A helical minibinder against a DUF1894 domain-containing protein

The target, a DUF1894 domain-containing protein from Methanomicrobiales, or possibly one domain of it: MMQGGRDLSPERITVSEDVVSYVEGRDCDFRVCTSCGGPILLPIAVKSPKYTDVQVRAGRRTIYISMYQAPYLDTIGMEMVPSYYRE

The starting binder, 64 residues long: SLEESLLEGGRLLQQGDPRAFMRILRAAERAHARAGGRRRRNLRELIAALKALFHDYLEDVARQ

Predicted starting complex, target first:
Amino acid sequence: MMQGGRDLSPERITVSEDVVSYVEGRDCDFRVCTSCGGPILLPIAVKSPKYTDVQVRAGRRTIYISMYQAPYLDTIGMEMVPSYYRE
Amino acid sequence: SLEESLLEGGRLLQQGDPRAFMRILRAAERAHARAGGRRRRNLRELIAALKALFHDYLEDVARQ
């Protein structure tokens, strides 16, 4: 295991184009939430951002990510969006 | 709707009302037990998201 700081830079994390379109279409900011089945992308009305969250741009919107999860997350993709939000 | 249930669950936890939140989760679990097909999968995803919210709420309470 590397002895070093994790990279918390928001530029390291890629937001897929389909997620950018989805988030802008919903016209709100989002947060990555942790679950047993992996990360879930939910509106901030469902789960408010924490002060320590890393902020990643998605077009004109912001995706908030826990500082504990951000080092392990390379890409924010549509698999993180619940099926019932996509319909 | 499922989205409305998730929003309400989040709101109840933000208000510090885990008993009311649990009614939302139990209702989702009962609906899942009766559902099939695509509705059953969507309810499973809702239940997973509600449990993730509750887990995060418990961590927040522990940190005070």

The binder meets the site with its first and third helices. On helix 1, Leu2, Leu6 and Leu7 cover a patch formed by target Ala45, Val46, Tyr84 and Tyr85, while Glu3 pairs with target Arg26. On helix 3, Asn42, Glu45 and Leu46 gather around target Tyr84. Farther along, Ala52 rests on target Ser35, Leu53 lies against target Val46 and Lys47, and Asp56 and Asp60 form salt bridges with target Lys47 and Lys50.

However plausible, all structures and binding effects here are computed, not measured. Each step makes one mutation in the parent, the best design so far, and is compared with it.

We begin with methionine in place of Gln14, and the modelled interaction gets weaker. This helix 1 glutamine only grazes target Ala45, Val46 and Ser48. A polar group may suit such an edge position better than a hydrophobic one, but the variant has no reliable bound structure to confirm this. Gln14 stays.

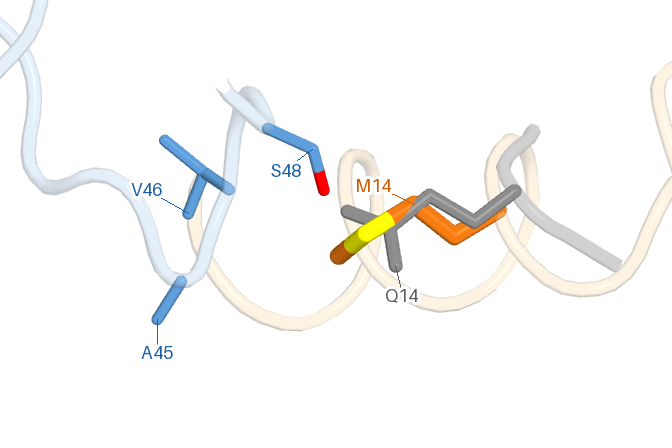
Methionine (orange) in place of binder Gln14 (gray), with target Ala45, Val46 and Ser48 in blue. The close-ups each come from a single predicted structure, whose polar contacts are dashed; the text follows the consensus of the predictions, so the two can differ.

Glutamine in place of Asp56 brings a large predicted loss. In the parent, this helix 3 aspartate leans on target Lys47 and pairs with the charges of both Lys47 and Lys50. The variant cannot be placed with confidence, but a neutral amide cannot form salt bridges, so the missing charge is a likely cause.

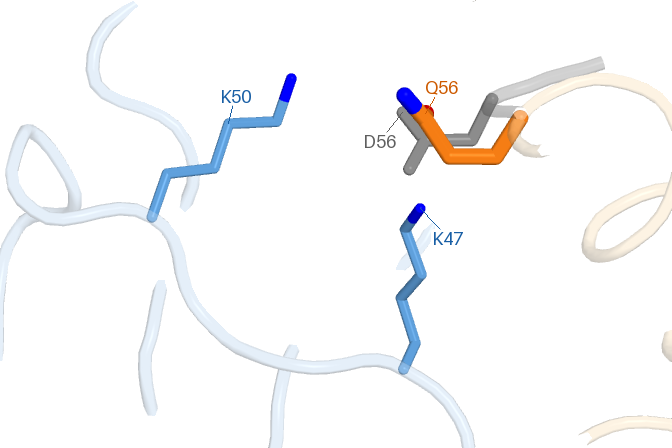
Glutamine in place of Asp56, with target Lys47 and Lys50.

With methionine in place of Leu53, predicted affinity is much lower. The leucine sits on helix 3 against target Val46 and Lys47. Methionine is also hydrophobic, but it is longer, unbranched and more flexible. Its contacts are uncertain, though the result suggests that shape matters here as well as hydrophobicity.

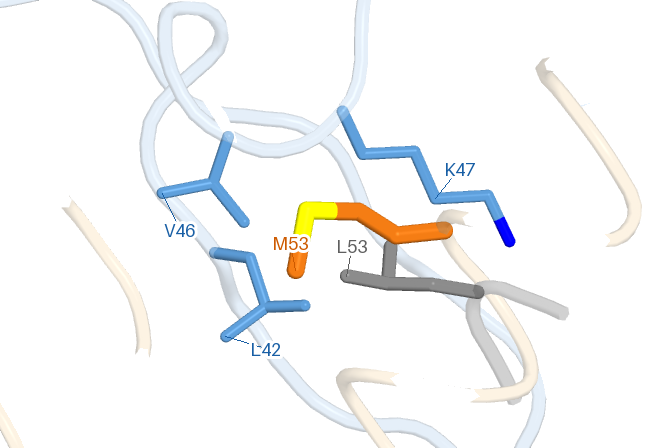
Methionine in place of Leu53, with target Leu42, Val46 and Lys47.

Phenylalanine in place of Ala49, one turn back along helix 3, is predicted to destabilize the complex. The alanine's methyl group just reaches target Ile40, Leu42 and Tyr84. Light contact need not mean there is room for a ring, and crowding is a reasonable guess, although no dependable pose emerges. Alanine is retained.

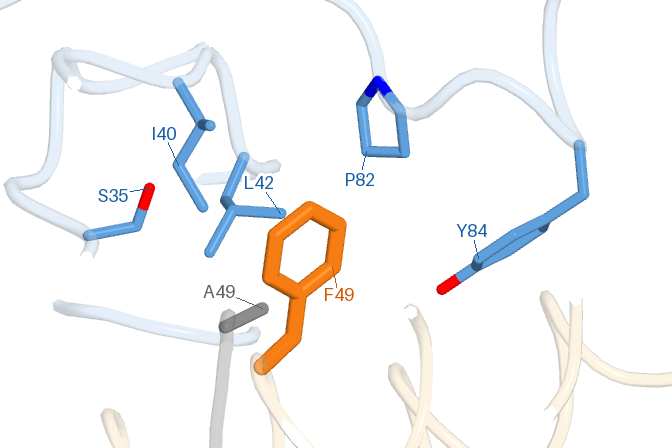
Phenylalanine in place of Ala49, with target Ser35, Ile40, Leu42, Pro82 and Tyr84.

The next step puts arginine in place of Leu7, and the predicted effect is about neutral. The leucine on helix 1 covers target Ala45 and Val46, whereas the arginine merely brushes Val46. Giving up this packing costs little, which suggests that it contributes little. The parent is unchanged.

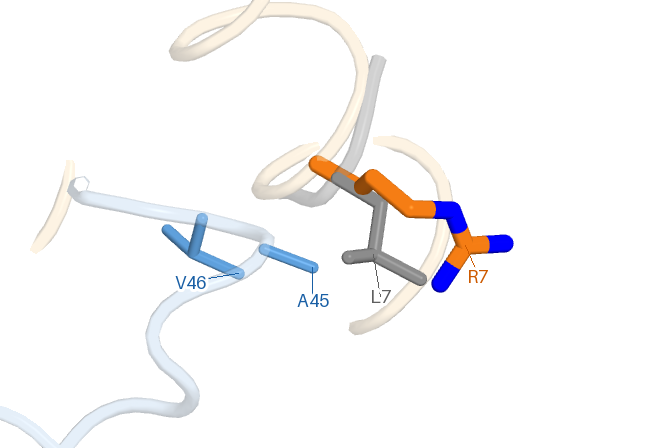
Arginine in place of Leu7, with target Ala45 and Val46.

With glutamate in place of Asp56, the modelled interaction gets much stronger. The aspartate forms salt bridges with target Lys47 and Lys50. The glutamate still rests on Lys47 and pairs with Lys50, but exchanges the Lys47 salt bridge for one with Arg31, on a target strand. Its extra methylene probably carries the same charge to a partner that aspartate cannot reach. This variant becomes the parent.

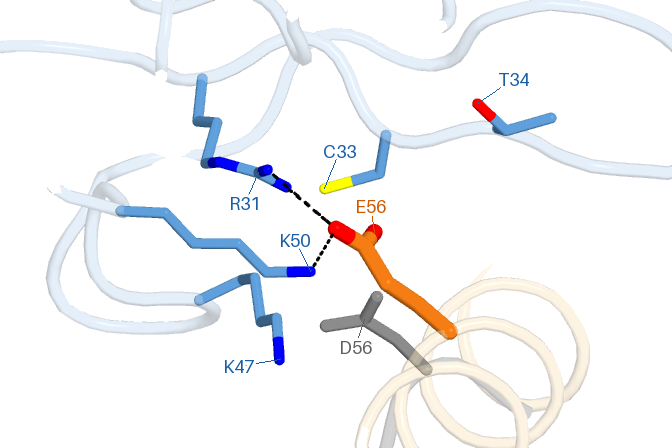
Glutamate in place of Asp56, with target Arg31, Cys33, Thr34, Lys47 and Lys50.

Glutamine in place of Arg63 gives a predicted gain. The arginine, at the end of helix 3, lies against target Tyr68, while the glutamine makes no lasting contact with the target. Elsewhere, binder Arg38 gains a salt bridge with target Glu87. A small shift of the binder, or less positive charge near the target's lysines, might help, but the local contacts do not explain the result. Gln63 is carried forward with Glu56.

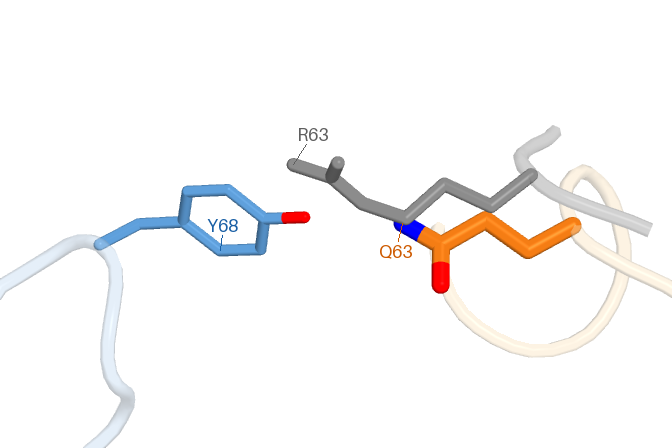
Glutamine in place of Arg63, with target Tyr68.

For lysine in place of Leu53, the predicted effect is strongly negative. The leucine offers a nonpolar surface to target Val46 and Lys47. Lysine would bring a positive charge into that contact, beside a target residue of like charge, and would also give up leucine's branched shape. This remains an inference, since the variant has no trustworthy bound model. Leu53 stays.

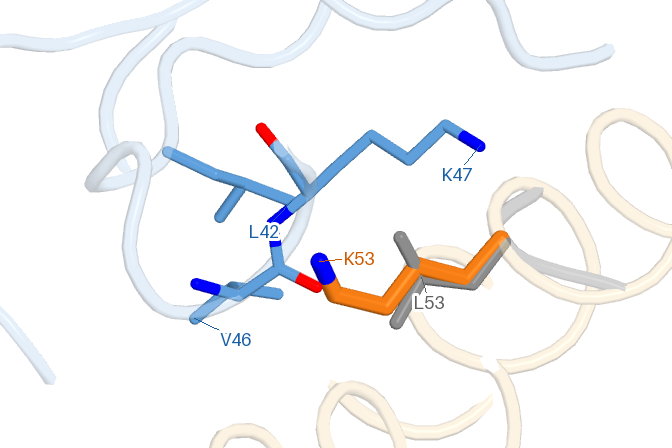
Lysine in place of Leu53, laid onto the parent's pose, with target Leu42, Val46 and Lys47.

Phenylalanine in place of Leu46 is predicted to stabilize the complex. Both side chains reach from helix 3 to target Tyr84, so the partner is the same. An aromatic ring presumably matches the tyrosine better by offering a broader, flatter surface. Neighbouring binder Glu45 gives up its own packing against Tyr84. Phe46 joins Glu56 and Gln63 in the parent.

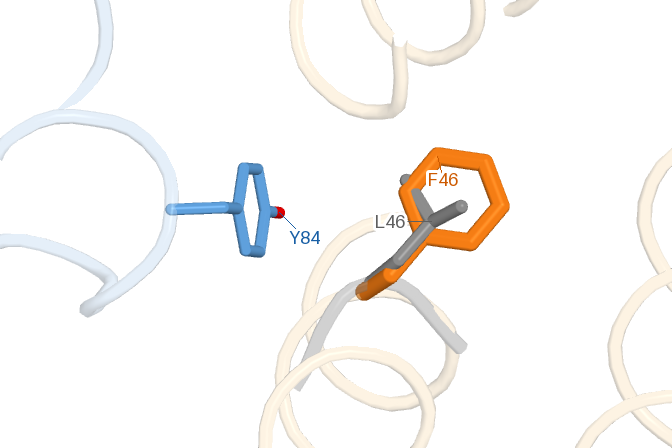
Phenylalanine in place of Leu46, with target Tyr84.

Isoleucine in place of Glu59 leaves predicted affinity about where it was. Neither residue at this helix 3 position keeps in contact with the target, which may be why so large a chemical change matters so little. Binder Glu56 picks up a hydrogen bond to the backbone of target Thr34, without evident benefit. The mutation is not kept.

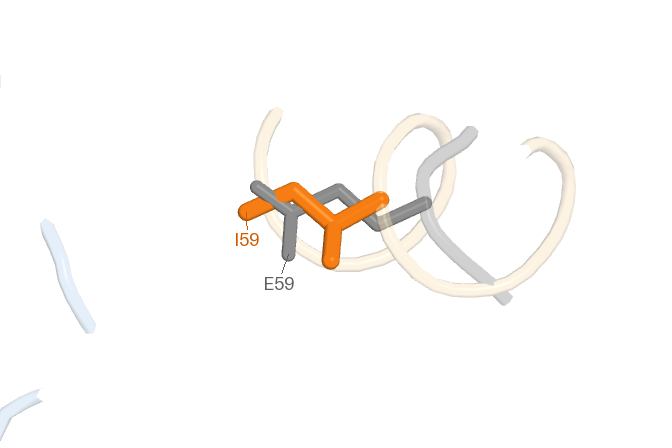
Isoleucine in place of Glu59, with no target residue near enough to be drawn.

When glutamate stands in place of Phe46, the modelled interaction gets much weaker. The ring's contact with target Tyr84 disappears, and the glutamate finds no steady partner. Binder Leu6 also loses the contact it makes with target Leu42 in the parent. The hydrogen bond from Glu56 to the backbone of target Thr34 appears again, but seemingly cannot make up for the lost hydrophobic packing.

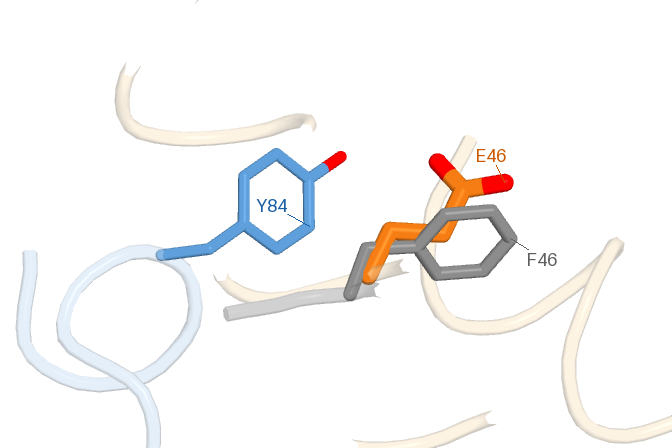
Glutamate in place of Phe46, with target Tyr84.

Isoleucine in place of Phe46 produces a large predicted loss. Like the ring, isoleucine touches target Tyr84. Binder Glu45 and Ala49 even gain contacts with target Pro82 and Leu42 respectively, and Glu56 bonds to the backbone of target Thr34, although Leu6 parts from target Leu42. Hydrophobicity alone appears insufficient: isoleucine lacks a flat face, and its branching next to the backbone is less comfortable in a helix.

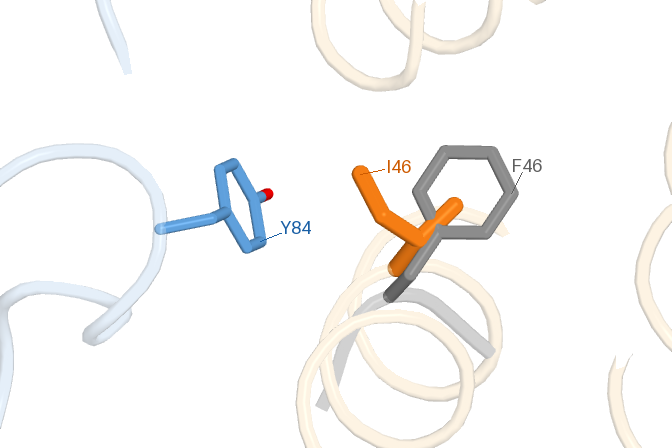
Isoleucine in place of Phe46, with target Tyr84.

Serine in place of Glu56 lowers predicted affinity. In the current parent, the glutamate forms a salt bridge with target Arg31 and lies along Lys47. Serine keeps the Lys47 contact and adds a hydrogen bond to it, but the link to Arg31 is gone. A short, neutral hydroxyl seems a poor substitute for a carboxylate among these basic residues, and Glu56 is retained.

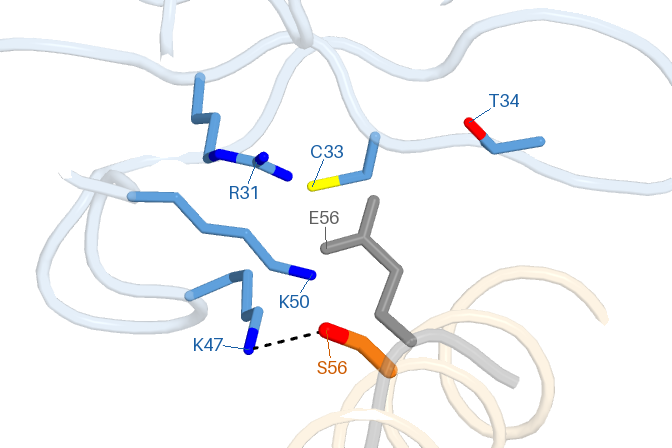
Serine in place of Glu56, with target Arg31, Cys33, Thr34, Lys47 and Lys50.

Leucine in place of Arg41 is predicted to destabilize the complex greatly. The arginine, early in helix 3, has only a glancing contact with target Ser83, and the variant settles into no convincing pose. So slight a contact does not account for the effect. The arginine may matter through its charge or its role in the binder's own fold.

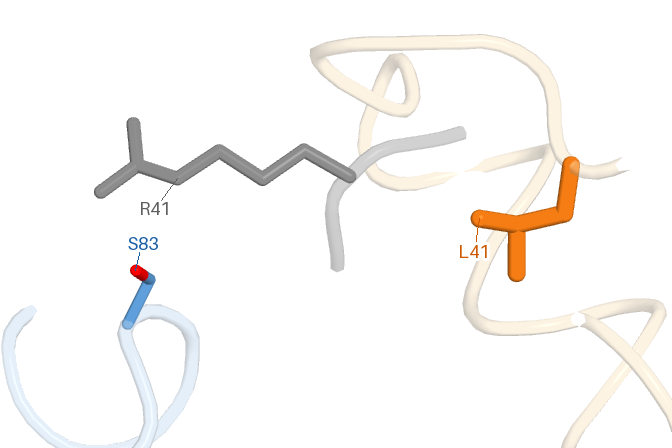
Leucine in place of Arg41, laid onto the parent's pose, with target Ser83.

With aspartate in place of Phe46, the predicted effect is sharply negative. Aspartate forms a hydrogen bond with target Tyr84, but the packing supplied by the ring is lost, and binder Leu6 comes away from target Leu42 and Tyr85. As with glutamate, a charged group seems ill suited to this hydrophobic surface, even when it finds a polar partner. Phe46 stays.

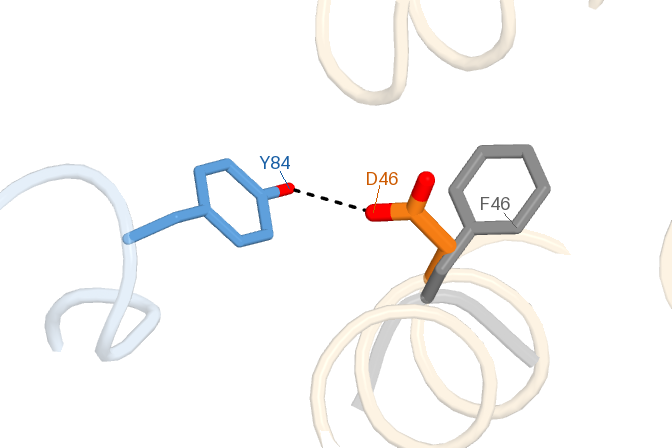
Aspartate in place of Phe46, with target Tyr84.

Valine in place of Ala49 weakens the modelled interaction. Valine makes firm contact with target Ile40 and Leu42, which alanine hardly reaches. Binder Gln14 gains a hydrogen bond to the backbone of target Val46, and Glu45 gains packing against target Pro82 and Tyr84. However, binder Leu6, Leu7 and Asn42 lose their contacts with target Leu42, Val46 and Tyr84 respectively. Added bulk probably changes how the helices sit, a reading that also fits phenylalanine at this position.

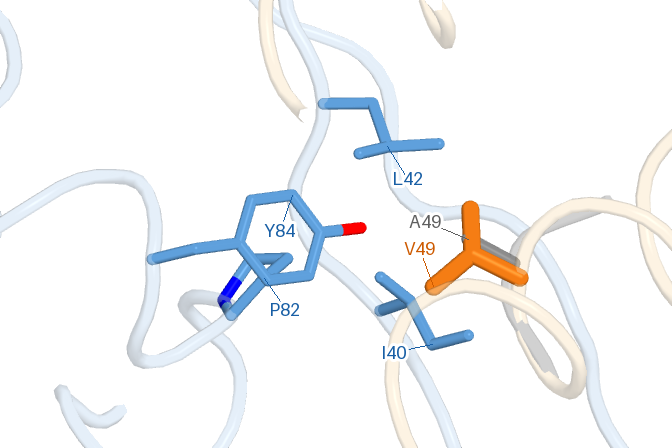
Valine in place of Ala49, with target Ile40, Leu42, Pro82 and Tyr84.

With tryptophan in place of Leu6, predicted affinity is far lower. This helix 1 leucine nestles among target Leu42, Val46 and Tyr85. The indole ring is probably too large for that space, though how the variant would sit remains unresolved. The parent keeps its leucine.

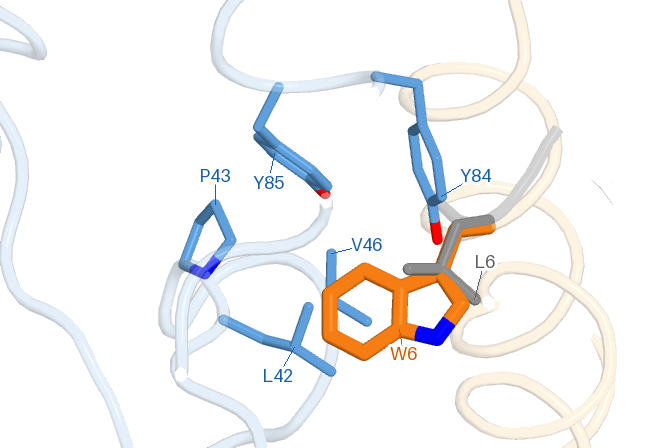
Tryptophan in place of Leu6, laid onto the parent's pose, with target Leu42, Pro43, Val46, Tyr84 and Tyr85.

The best design of the series carries Phe46, Glu56 and Gln63. Its interface is modelled with confidence, and it shows a large predicted gain over the start.

Its sequence: SLEESLLEGGRLLQQGDPRAFMRILRAAERAHARAGGRRRRNLREFIAALKALFHEYLEDVAQQ

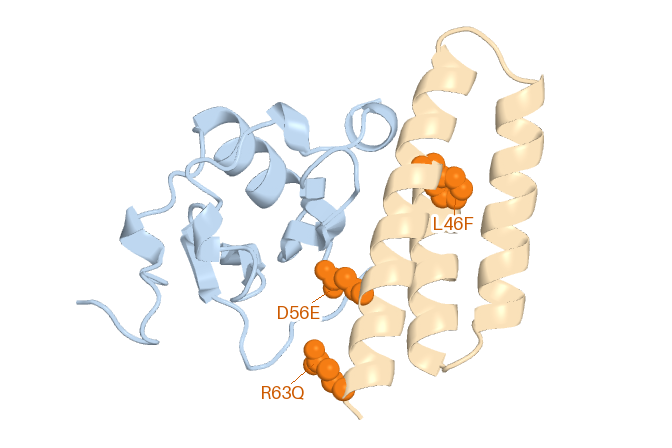
The whole final complex, with the target pale blue, the binder pale orange and the changed side chains Phe46, Glu56 and Gln63 as orange spheres.

Against this target, the predictions favor closely fitted hydrophobic packing beside an acidic patch. For the packing, they favor an aromatic ring at binder position 46 against target Tyr84, leucine at 6 among target Leu42, Val46 and Tyr85, leucine at 53 against target Val46 and Lys47, and a small alanine at 49. For the acidic patch, they favor glutamate at 56, long enough to reach target Arg31. Binder Asp60 pairs with target Lys47 and Lys50, Glu3 pairs with target Arg26, and Glu45 hydrogen-bonds to target Ser83, but no step tests these. At the binder's margins, the predictions prefer glutamine at 14 and 63 and arginine at 41, for reasons the contacts leave open, while positions 7 and 59 tolerate the mutations tried.

The changes they disfavor are an acid or isoleucine at 46, extra bulk at 6 or 49, a long flexible chain at 53, and loss of the negative charge at 56. At these positions, matching the shape and charge of the side chain to the site appears to matter more than adding contacts.